Reading a nanobody against an ACB domain, one change at a time

The target is an ACB domain-containing protein from leotiomyceta, a member of a family known for binding acyl-CoA. The site on it poses a mixed chemical problem. Greasy side chains (Leu27, Leu28, Leu30, Met53) and the aromatic Tyr31 and Tyr34 lie among lysines (Lys16, Lys21, Lys35, Lys58), with acidic Asp52 nearby. A binder has to cover the grease and also answer the charge.

Target sequence: MVAQSAEFTKATEESKKLKSKPNNDQLLKLYALYKIGTGEDFSKATAPGMFDMTGKAKYNAWKAEVEKGTKPEDAQKEYVKFVEELKSSLGFNA

The binder is a nanobody, which meets the target mainly through three loops, CDR1, CDR2 and CDR3. Its residues are numbered sequentially along the chain shown, not by an antibody scheme.

Starting binder sequence: EVQLLESGGGLVQPGGSLRLSCAASGRSIGTFAMAWFRQAPGKERELVSEILSDGITAYADSVKGRFTISRDNSKNTLYLQMNSLKPEDTAVYYCNADDLLRPENGNYWGQGTLVTVSS

Predicted complex (target, then binder):
Amino acid sequence: MVAQSAEFTKATEESKKLKSKPNNDQLLKLYALYKIGTGEDFSKATAPGMFDMTGKAKYNAWKAEVEKGTKPEDAQKEYVKFVEELKSSLGFNA
Amino acid sequence: EVQLLESGGGLVQPGGSLRLSCAASGRSIGTFAMAWFRQAPGKERELVSEILSDGITAYADSVKGRFTISRDNSKNTLYLQMNSLKPEDTAVYYCNADDLLRPENGNYWGQGTLVTVSS
């Protein structure tokens, strides 16, 4: 069981308040860090079907982050850092 | 929470056209991956087309060249333009929204709109 830091919880709300829309790669990075940061177990993930562009993108992004060895606590920290970068580059609606 | 409401279905002759709409409410769908699915009588639901937040699209082989998915984020609406319709396109069509920012919410589904292609 992975506790979520106050900073991570705040960042997950802030990611919805960016002035400009993150691009798809940025959204997939947030997705992967969120899955790991909340303690979701990739070994239980269902591989997407042959025709499922969105499912493949999600699965591959999550898999790649797991393969880097990213742990839940590190994913939460990386998520917070990335959201701060996005607030700077895309703007933020406080 | 997001609510999705499909419209535009109906009875049409083979070779005809229909335009389906999916109006979203509750939250902006601009960061969502969107899709159309369909389910013919007695068959499993199948993926018809997808569109990512950045506009990249994919289509099932059976509809390529005939169907066009698009989105209008200013109207918070997803579309499916269906041309050269065939009897085998008869199905209930469902709008699907995938919120990548909050994966714990799962996918959102509309109630469906019926398309019947018959002479």

Every structure, contact and binding outcome here is computed; none has been measured. Each step alters the working design, meaning the best design so far, and every change named is in the binder.

What happens when Gly30Arg in CDR1 joins Asp98Leu, Pro103Lys and Glu104Asp in CDR3? Predicted affinity falls sharply, and the working design stays as it is. Before the step, Asp98 forms a salt bridge with the target's Lys58, Pro103 rests on Tyr31, Tyr34 and Lys35, and Glu104 hydrogen-bonds to Tyr34; Gly30 only grazes Lys21. The variant has no reliable modelled pose. Leucine cannot replace the charge of Asp98, which may be part of the loss.

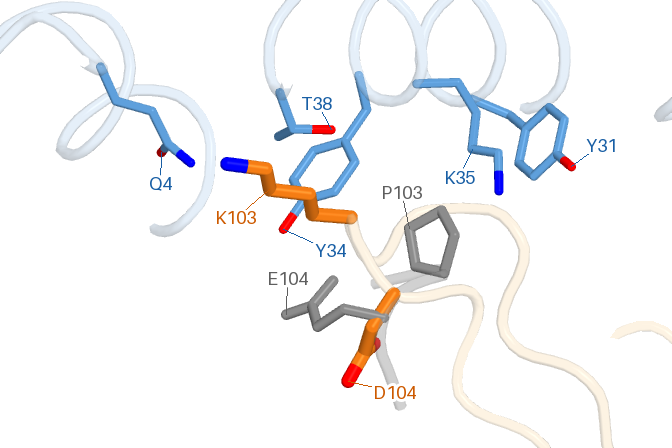
Close-up of Pro103Lys and Glu104Asp laid onto the earlier design's pose, with the old side chains gray, the new ones orange and the target's Gln4, Tyr31, Tyr34, Lys35 and Thr38 blue. Each close-up shows one of several predicted models, with close polar atoms joined by dashes; some don't hold up in repeat predictions, and the text doesn't count them.

How does the working design respond to Ala33Leu in CDR1 with Asp54Tyr in CDR2? It becomes a much poorer predicted binder, so neither change is kept. Ala33 sits against the target's Thr54, while Asp54 has only slight contact with Asn24. No trustworthy pose emerges for the variant. Both new side chains are much larger, so crowding is a reasonable inference, though the step cannot say at which position.

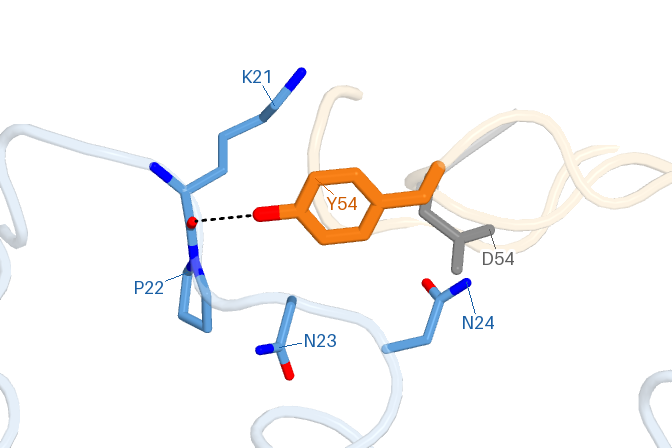
Close-up of Asp54Tyr with the target's Lys21, Pro22, Asn23 and Asn24.

What do Ala33Leu, Glu50Ile, Arg102Lys and Glu104Arg do together? They are predicted to weaken binding greatly, and the working design is unchanged. In CDR2, the side chain of Glu50 hydrogen-bonds to Thr54 and to the backbone of Met53 and Thr54, despite lying near the like-charged Asp52. In CDR3, Arg102 pairs with Glu13 and Glu104 bonds to Tyr34. The model cannot place the variant with confidence. Isoleucine has no polar group to replace Glu50's hydrogen bonds, a likely contributor among four changes.

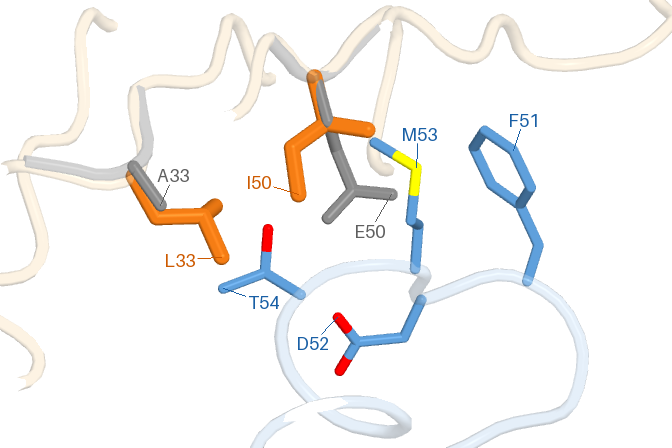
Close-up of Glu50Ile and Ala33Leu laid onto the earlier design's pose, with the target's Phe51, Asp52, Met53 and Thr54.

Could Thr31Asp in CDR1 and Leu52Tyr in CDR2 suit the site? Predicted affinity is far lower, and both are dropped. Thr31 lies against the target's Lys21 and Leu27, and Leu52 against Asn24, Met53 and Thr54. With the changes, the predicted pose is no longer dependable. Tyrosine is bulkier than leucine and may fit poorly beside Met53, but Thr31Asp could equally be responsible.

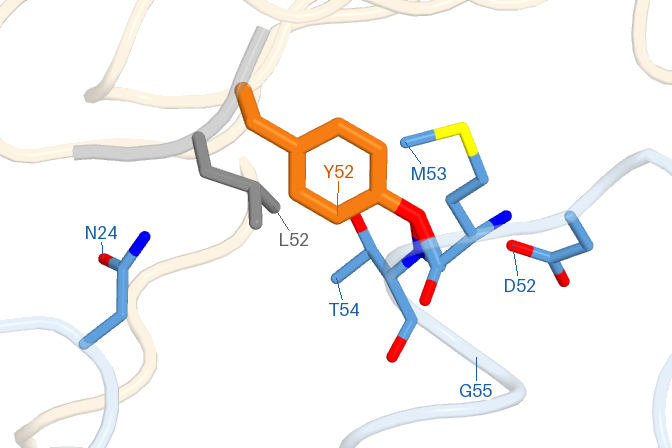
Close-up of Leu52Tyr with the target's Asn24, Asp52, Met53, Thr54 and Gly55.

What follows from Arg27Gln in CDR1, Thr57Lys in CDR2, and Leu100Ser and Arg102Thr in CDR3? Binding is predicted to weaken severely, leaving the working design in place. Arg27 and Thr57 touch the target only lightly, at Lys16 and Met53. Leu100 lies on Lys58, and Arg102 pairs with Glu13 while sitting near the like-charged Lys16. No firm pose is predicted afterwards. Serine offers less greasy surface than Leu100, one possible reason for the fall.

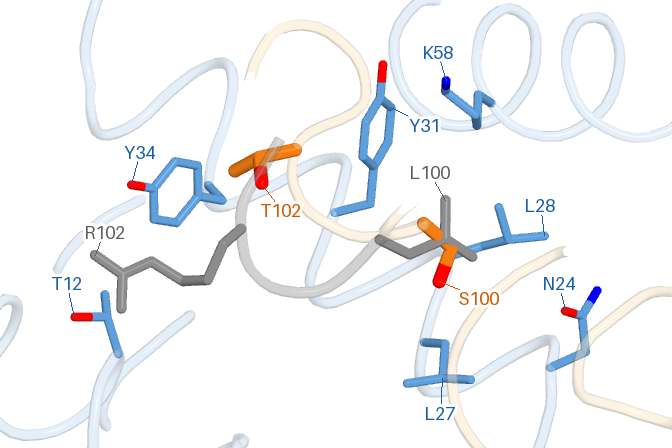
Close-up of Leu100Ser and Arg102Thr laid onto the earlier design's pose, with the target's Thr12, Asn24, Leu27, Leu28, Tyr31, Tyr34 and Lys58.

How do Ser53Leu in CDR2 and Glu104Tyr in CDR3 fare? The result is a far poorer predicted binder, and the working design stands. The backbone of Ser53 hydrogen-bonds to the target's Lys21, and Glu104 both bonds to and rests on Tyr34. The variant's modelled placement is too uncertain to compare. Each new side chain is bulkier than the old one, so either might disturb its surroundings.

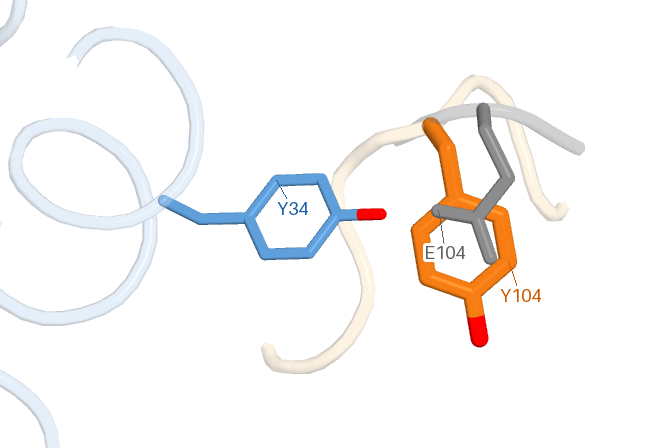
Close-up of Glu104Tyr with the target's Tyr34.

What is the effect of Gly30Leu in CDR1 with Leu52Trp, Ser53Ala and Tyr59Lys in or beside CDR2? Predicted affinity drops steeply, and none of the four is carried forward. This time the pose can be read. Leu30 now lies on the target's Lys21, and Trp52 reaches Leu28 and Ala57 while keeping Asn24 and Met53 but giving up Thr54. Ser53's backbone bond to Lys21 disappears, as does Thr31's contact with Lys21 and Leu27. Residue 59 has no steady contact either way. The added greasy contact apparently does not make up for these losses.

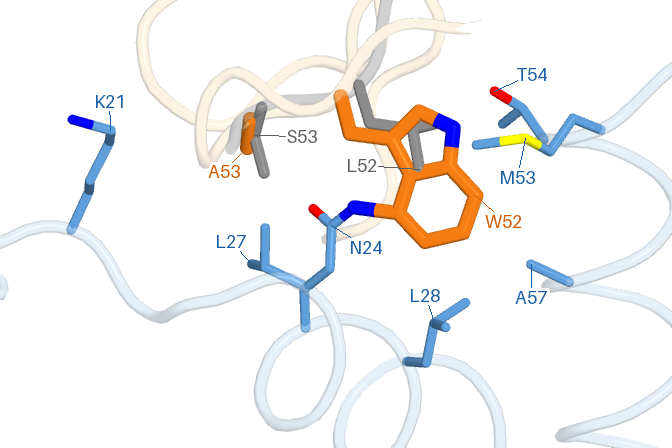
Close-up of Leu52Trp and Ser53Ala with the target's Lys21, Asn24, Leu27, Leu28, Met53, Thr54 and Ala57.

What do Ala33Pro, Ile56Ser, Arg102Tyr and Asn105Val bring? Much weaker predicted binding, so the working design remains. Ala33 rests on the target's Thr54, Ile56 brushes Met53, Arg102 pairs with Glu13, and Asn105 has no steady contact. No convincing pose is available for the variant. Proline restricts the backbone, which may upset CDR1, but the contacts do not single out a cause.

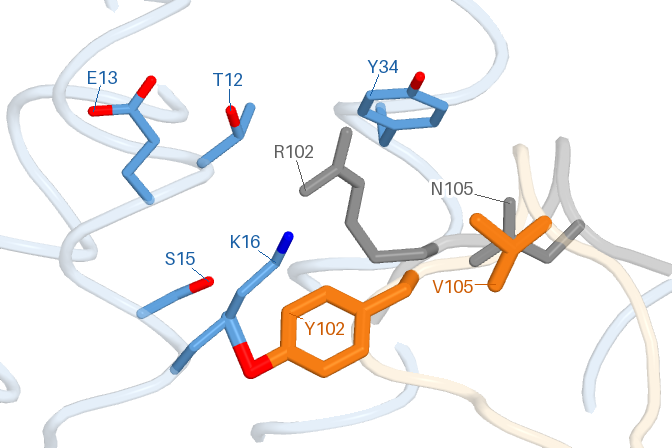
Close-up of Arg102Tyr and Asn105Val with the target's Thr12, Glu13, Ser15, Lys16 and Tyr34.

What if Gly30Asp in CDR1 is paired with Arg102Glu in CDR3? Predicted affinity rises, and this variant becomes the working design. Asp30 now sits against the target's Lys21. Glu102 gives up the pairing with Glu13 and forms a salt bridge with Lys16 instead, while Leu100 gains Leu27 and Leu28. Some contacts of Asp98 with Lys58 and Pro103 with Lys35 are lost. Acids beside lysines are a natural charge match, but the step does not show which change matters.

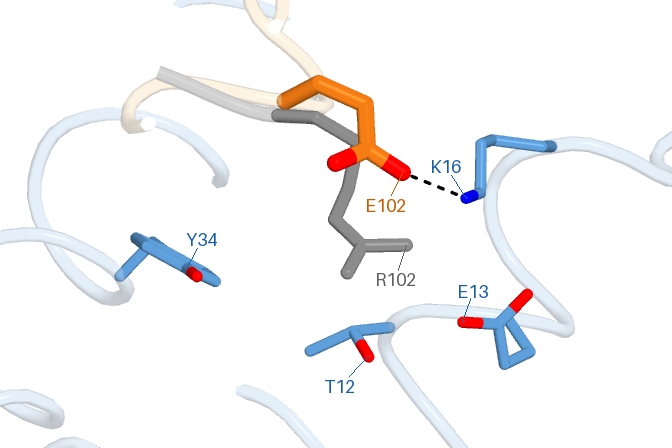
Close-up of Arg102Glu with the target's Thr12, Glu13, Lys16 and Tyr34.

Starting from that design, what do Arg27Asn in CDR1 and Glu102Arg in CDR3 do? The pair is predicted to strengthen binding, and both are carried forward, returning position 102 to arginine. Asn27 still only grazes the target's Lys16. Arg102 lies on Lys16 and Tyr34, without the salt bridge that Glu102 had; neighboring Asp99 now forms one with Lys16. Asp98 and Pro103 regain contact with Lys58 and Lys35. Asp99 may therefore compensate for the lost charge pairing, so an acid at 102 does not look essential.

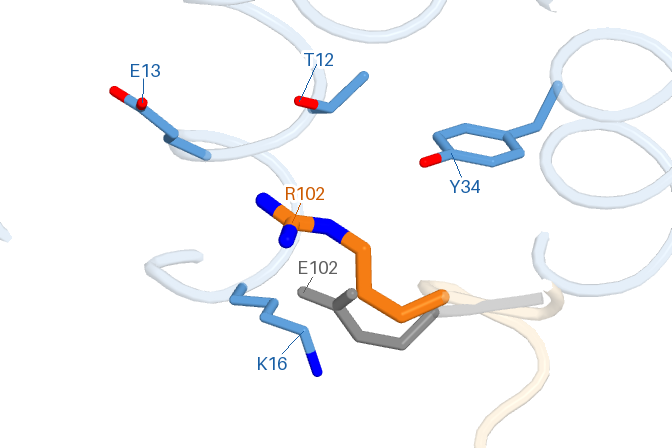
Close-up of Glu102Arg with the target's Thr12, Glu13, Lys16 and Tyr34.

How does the working design take Asp54Asn and Ile56Thr in CDR2 with Leu100Val and Pro103Lys in CDR3? Poorly: predicted affinity is much lower, and it stays unaltered. Leu100 covers the target's Leu28, Tyr31 and Lys58, and Pro103 covers Tyr31, Tyr34 and Lys35; Asp54 and Ile56 have only marginal contacts. The variant's pose is not reliable. Lysine at 103 would bring positive charge near Lys35, a plausible but unisolated problem.

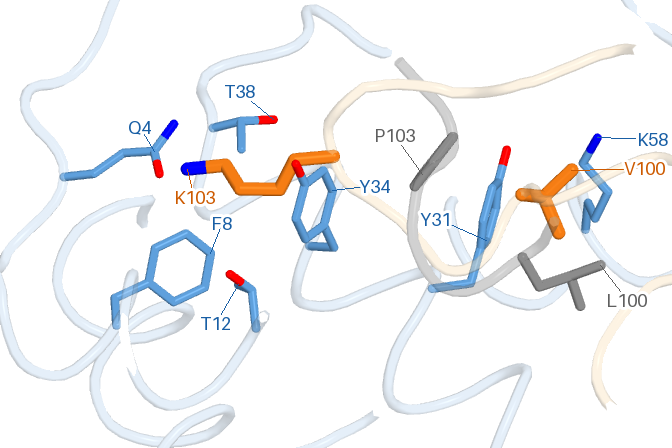
Close-up of Leu100Val and Pro103Lys laid onto the earlier design's pose, with the target's Gln4, Phe8, Thr12, Tyr31, Tyr34, Thr38 and Lys58.

Asp98Glu and Glu104Asp each keep the acid and alter only its length, so what happens in CDR3? The variant is a poorer predicted binder, though not drastically so, and the working design holds. Glu98 keeps the salt bridge with the target's Lys58, and Asp104 keeps its hydrogen bond to Tyr34. The losses lie elsewhere: Ala33 leaves Thr54 and Leu100 leaves Leu28. Altered side-chain length may shift the fit slightly even where the charge is preserved.

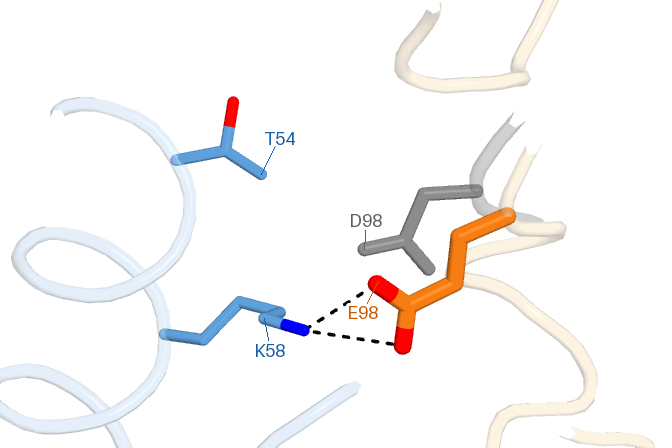
Close-up of Asp98Glu with the target's Thr54 and Lys58.

What do Ala33His, Ser53Thr, Leu101Arg and Arg102Leu do as a group? They are predicted to weaken binding greatly, and all four are set aside. Leu101 is in greasy contact with the target's Leu27 and Leu30 and also touches Ser15 and Lys16. Arg102 lies on Lys16 and Tyr34, Ala33 on Thr54, and Ser53's backbone bonds to Lys21. The variant lacks a dependable pose. Arginine at 101 would put positive charge among leucines and near Lys16, a likely mismatch.

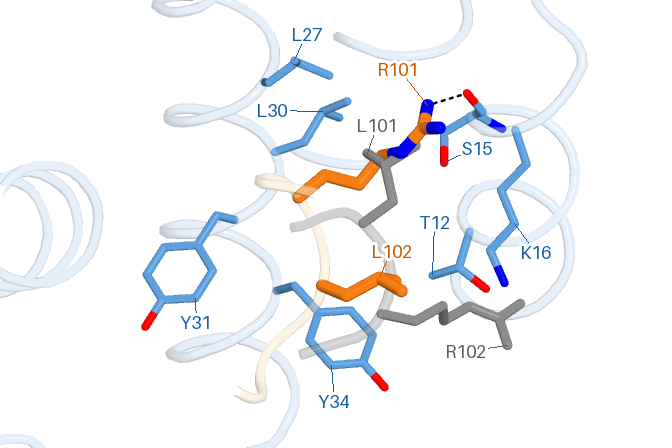
Close-up of Leu101Arg and Arg102Leu with the target's Thr12, Ser15, Lys16, Leu27, Leu30, Tyr31 and Tyr34.

Where do Ser28Ile, Asp30Gly and Ala33Ser in CDR1, with Asp54Gly in CDR2, lead? To higher predicted affinity, and the variant becomes the working design, with glycine back at 30. Ser33 keeps its place against the target's Thr54 and adds a hydrogen bond to it. Ile28, Gly30 and Gly54 make only light contacts. Nearby, Asn27's side chain bonds to the backbone of Lys16, while Ile29 rests on Lys16 and its backbone bonds to Lys21. Thr31 and Ser53 lose contacts in exchange. The small, polar Ser33 suits Thr54, but the gain belongs to the group.

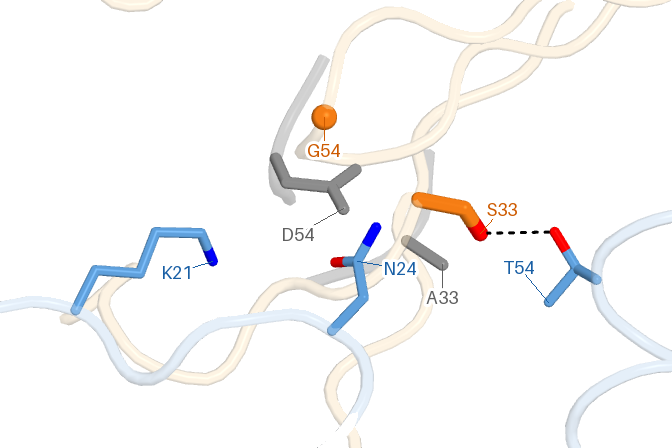
Close-up of Ala33Ser and Asp54Gly with the target's Lys21, Asn24 and Thr54.

Now, what do Ile29Pro in CDR1 and Leu101Val in CDR3 do? Predicted affinity falls sharply, and the working design is retained. Ile29 contributes its contact with the target's Lys16 and its backbone bond to Lys21; Leu101 covers Ser15, Lys16, Leu27 and Leu30. No sound pose is predicted for the variant. Proline constrains the backbone and may disrupt that bond, although valine's smaller side chain could matter too.

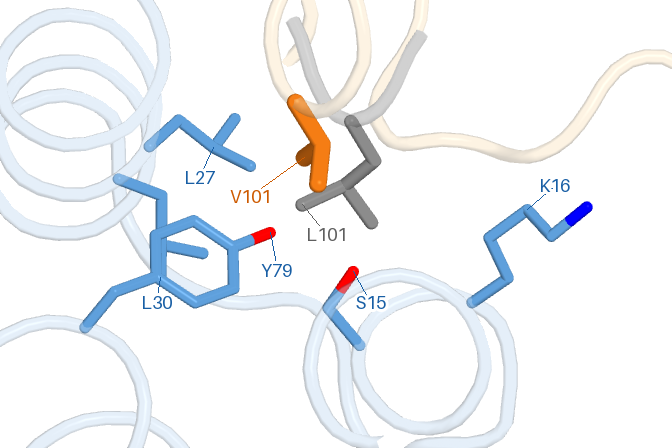
Close-up of Leu101Val with the target's Ser15, Lys16, Leu27, Leu30 and Tyr79.

Can Ile29Trp in CDR1 and Thr57Phe in CDR2 use their aromatic rings here? The pair makes a much poorer predicted binder, so neither is adopted. Trp29's side chain hydrogen-bonds to the backbone of the target's Leu18 and lies on Lys21, but Ile29's contact with Lys16 and backbone bond to Lys21 are gone. Phe57 still barely meets Met53, and Asp61 loses Phe51. Tryptophan's size probably forces a different arrangement around position 29.

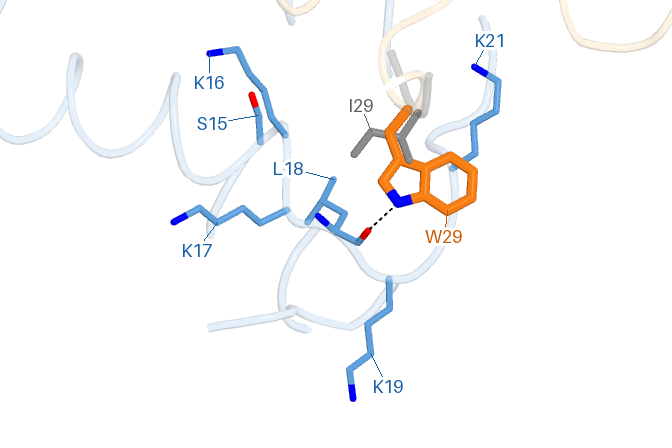
Close-up of Ile29Trp with the target's Ser15, Lys16, Lys17, Leu18, Lys19 and Lys21.

What comes of Ser53Asp in CDR2 and Leu101Phe in CDR3? Binding is predicted to be far weaker, and the working design is kept. Yet Asp53 lies on the target's Lys21 and its backbone bonds to Asn24, while Phe101 keeps all of Leu101's partners and adds Pro22. The contacts do not explain this fall.

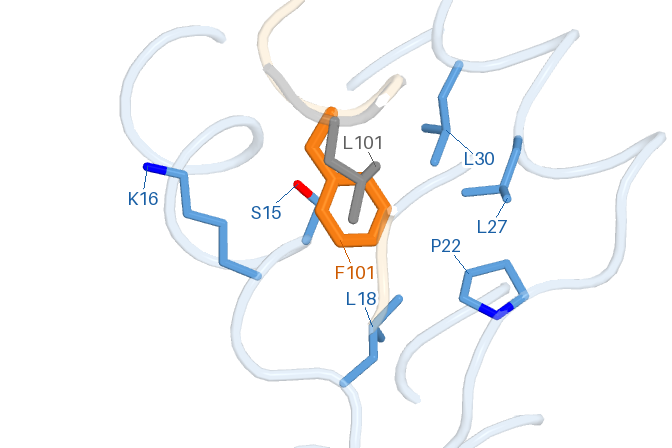
Close-up of Leu101Phe with the target's Ser15, Lys16, Leu18, Pro22, Leu27 and Leu30.

How do Gly30Ser, Asp98Thr, Arg102Ser and Pro103Leu act together? Predicted affinity falls heavily, and the working design does not change. Asp98 holds its salt bridge with the target's Lys58 and also touches Thr54, Arg102 lies along Lys16, and Pro103 rests on Tyr31 and Tyr34. The variant cannot be posed with confidence. Threonine has no charge to offer Lys58, a probable weakness among the four.

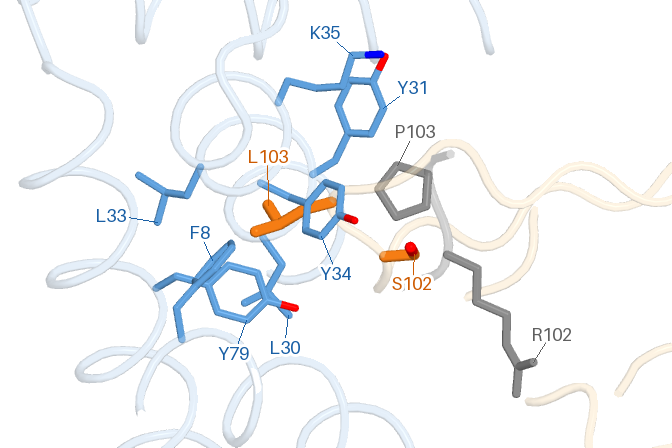
Close-up of Pro103Leu and Arg102Ser laid onto the earlier design's pose, with the target's Phe8, Leu30, Tyr31, Leu33, Tyr34, Lys35 and Tyr79.

The best design overall is therefore the one carrying Arg27Asn, Ser28Ile, Ala33Ser and Asp54Gly relative to the start; positions 30 and 102 have returned to their original residues. It is predicted to bind far better than the starting design, with a confident modelled interface.

Final binder sequence: EVQLLESGGGLVQPGGSLRLSCAASGNIIGTFSMAWFRQAPGKERELVSEILSGGITAYADSVKGRFTISRDNSKNTLYLQMNSLKPEDTAVYYCNADDLLRPENGNYWGQGTLVTVSS

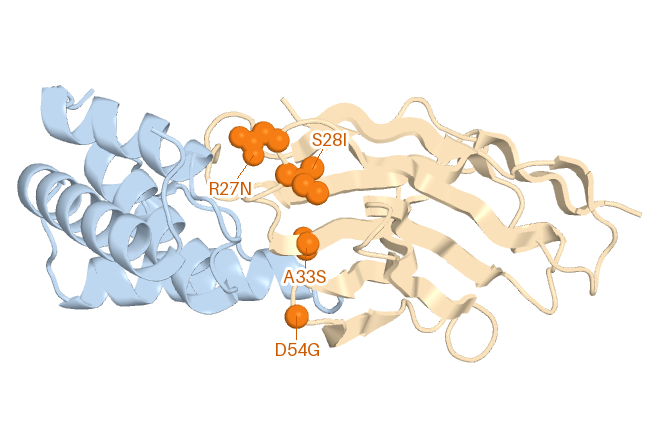
The whole final complex, with the target pale blue, the binder pale orange and the side chains that differ from the start shown as orange spheres.

What does this target want from a binder? The predictions favor a greasy CDR3 center framed by acids. Leu100 and Leu101 cover the target's leucines and Tyr31, and the replacements tried there, whether smaller, larger or charged, all accompany sharp falls. Asp98 answers Lys58; uncharged substitutes fare badly, and even glutamate comes with a loss. Pro103 suits the tyrosines better than lysine or leucine, in the combinations tried, and Glu104 serves Tyr34.

In CDR2, the predictions favor Glu50 for its hydrogen bonds and Leu52 for Met53, with caution about aromatic residues at 52. Position 33 in CDR1 calls for something small, and serine adds a polar link to Thr54; leucine, proline and histidine all appear in failed groups. Ile29 is best left alone, since neither proline nor tryptophan works in its place. Position 102 is less clear: both glutamate and arginine occur in improved designs. Because the changes always came in groups, these are preferences to test singly, not settled rules.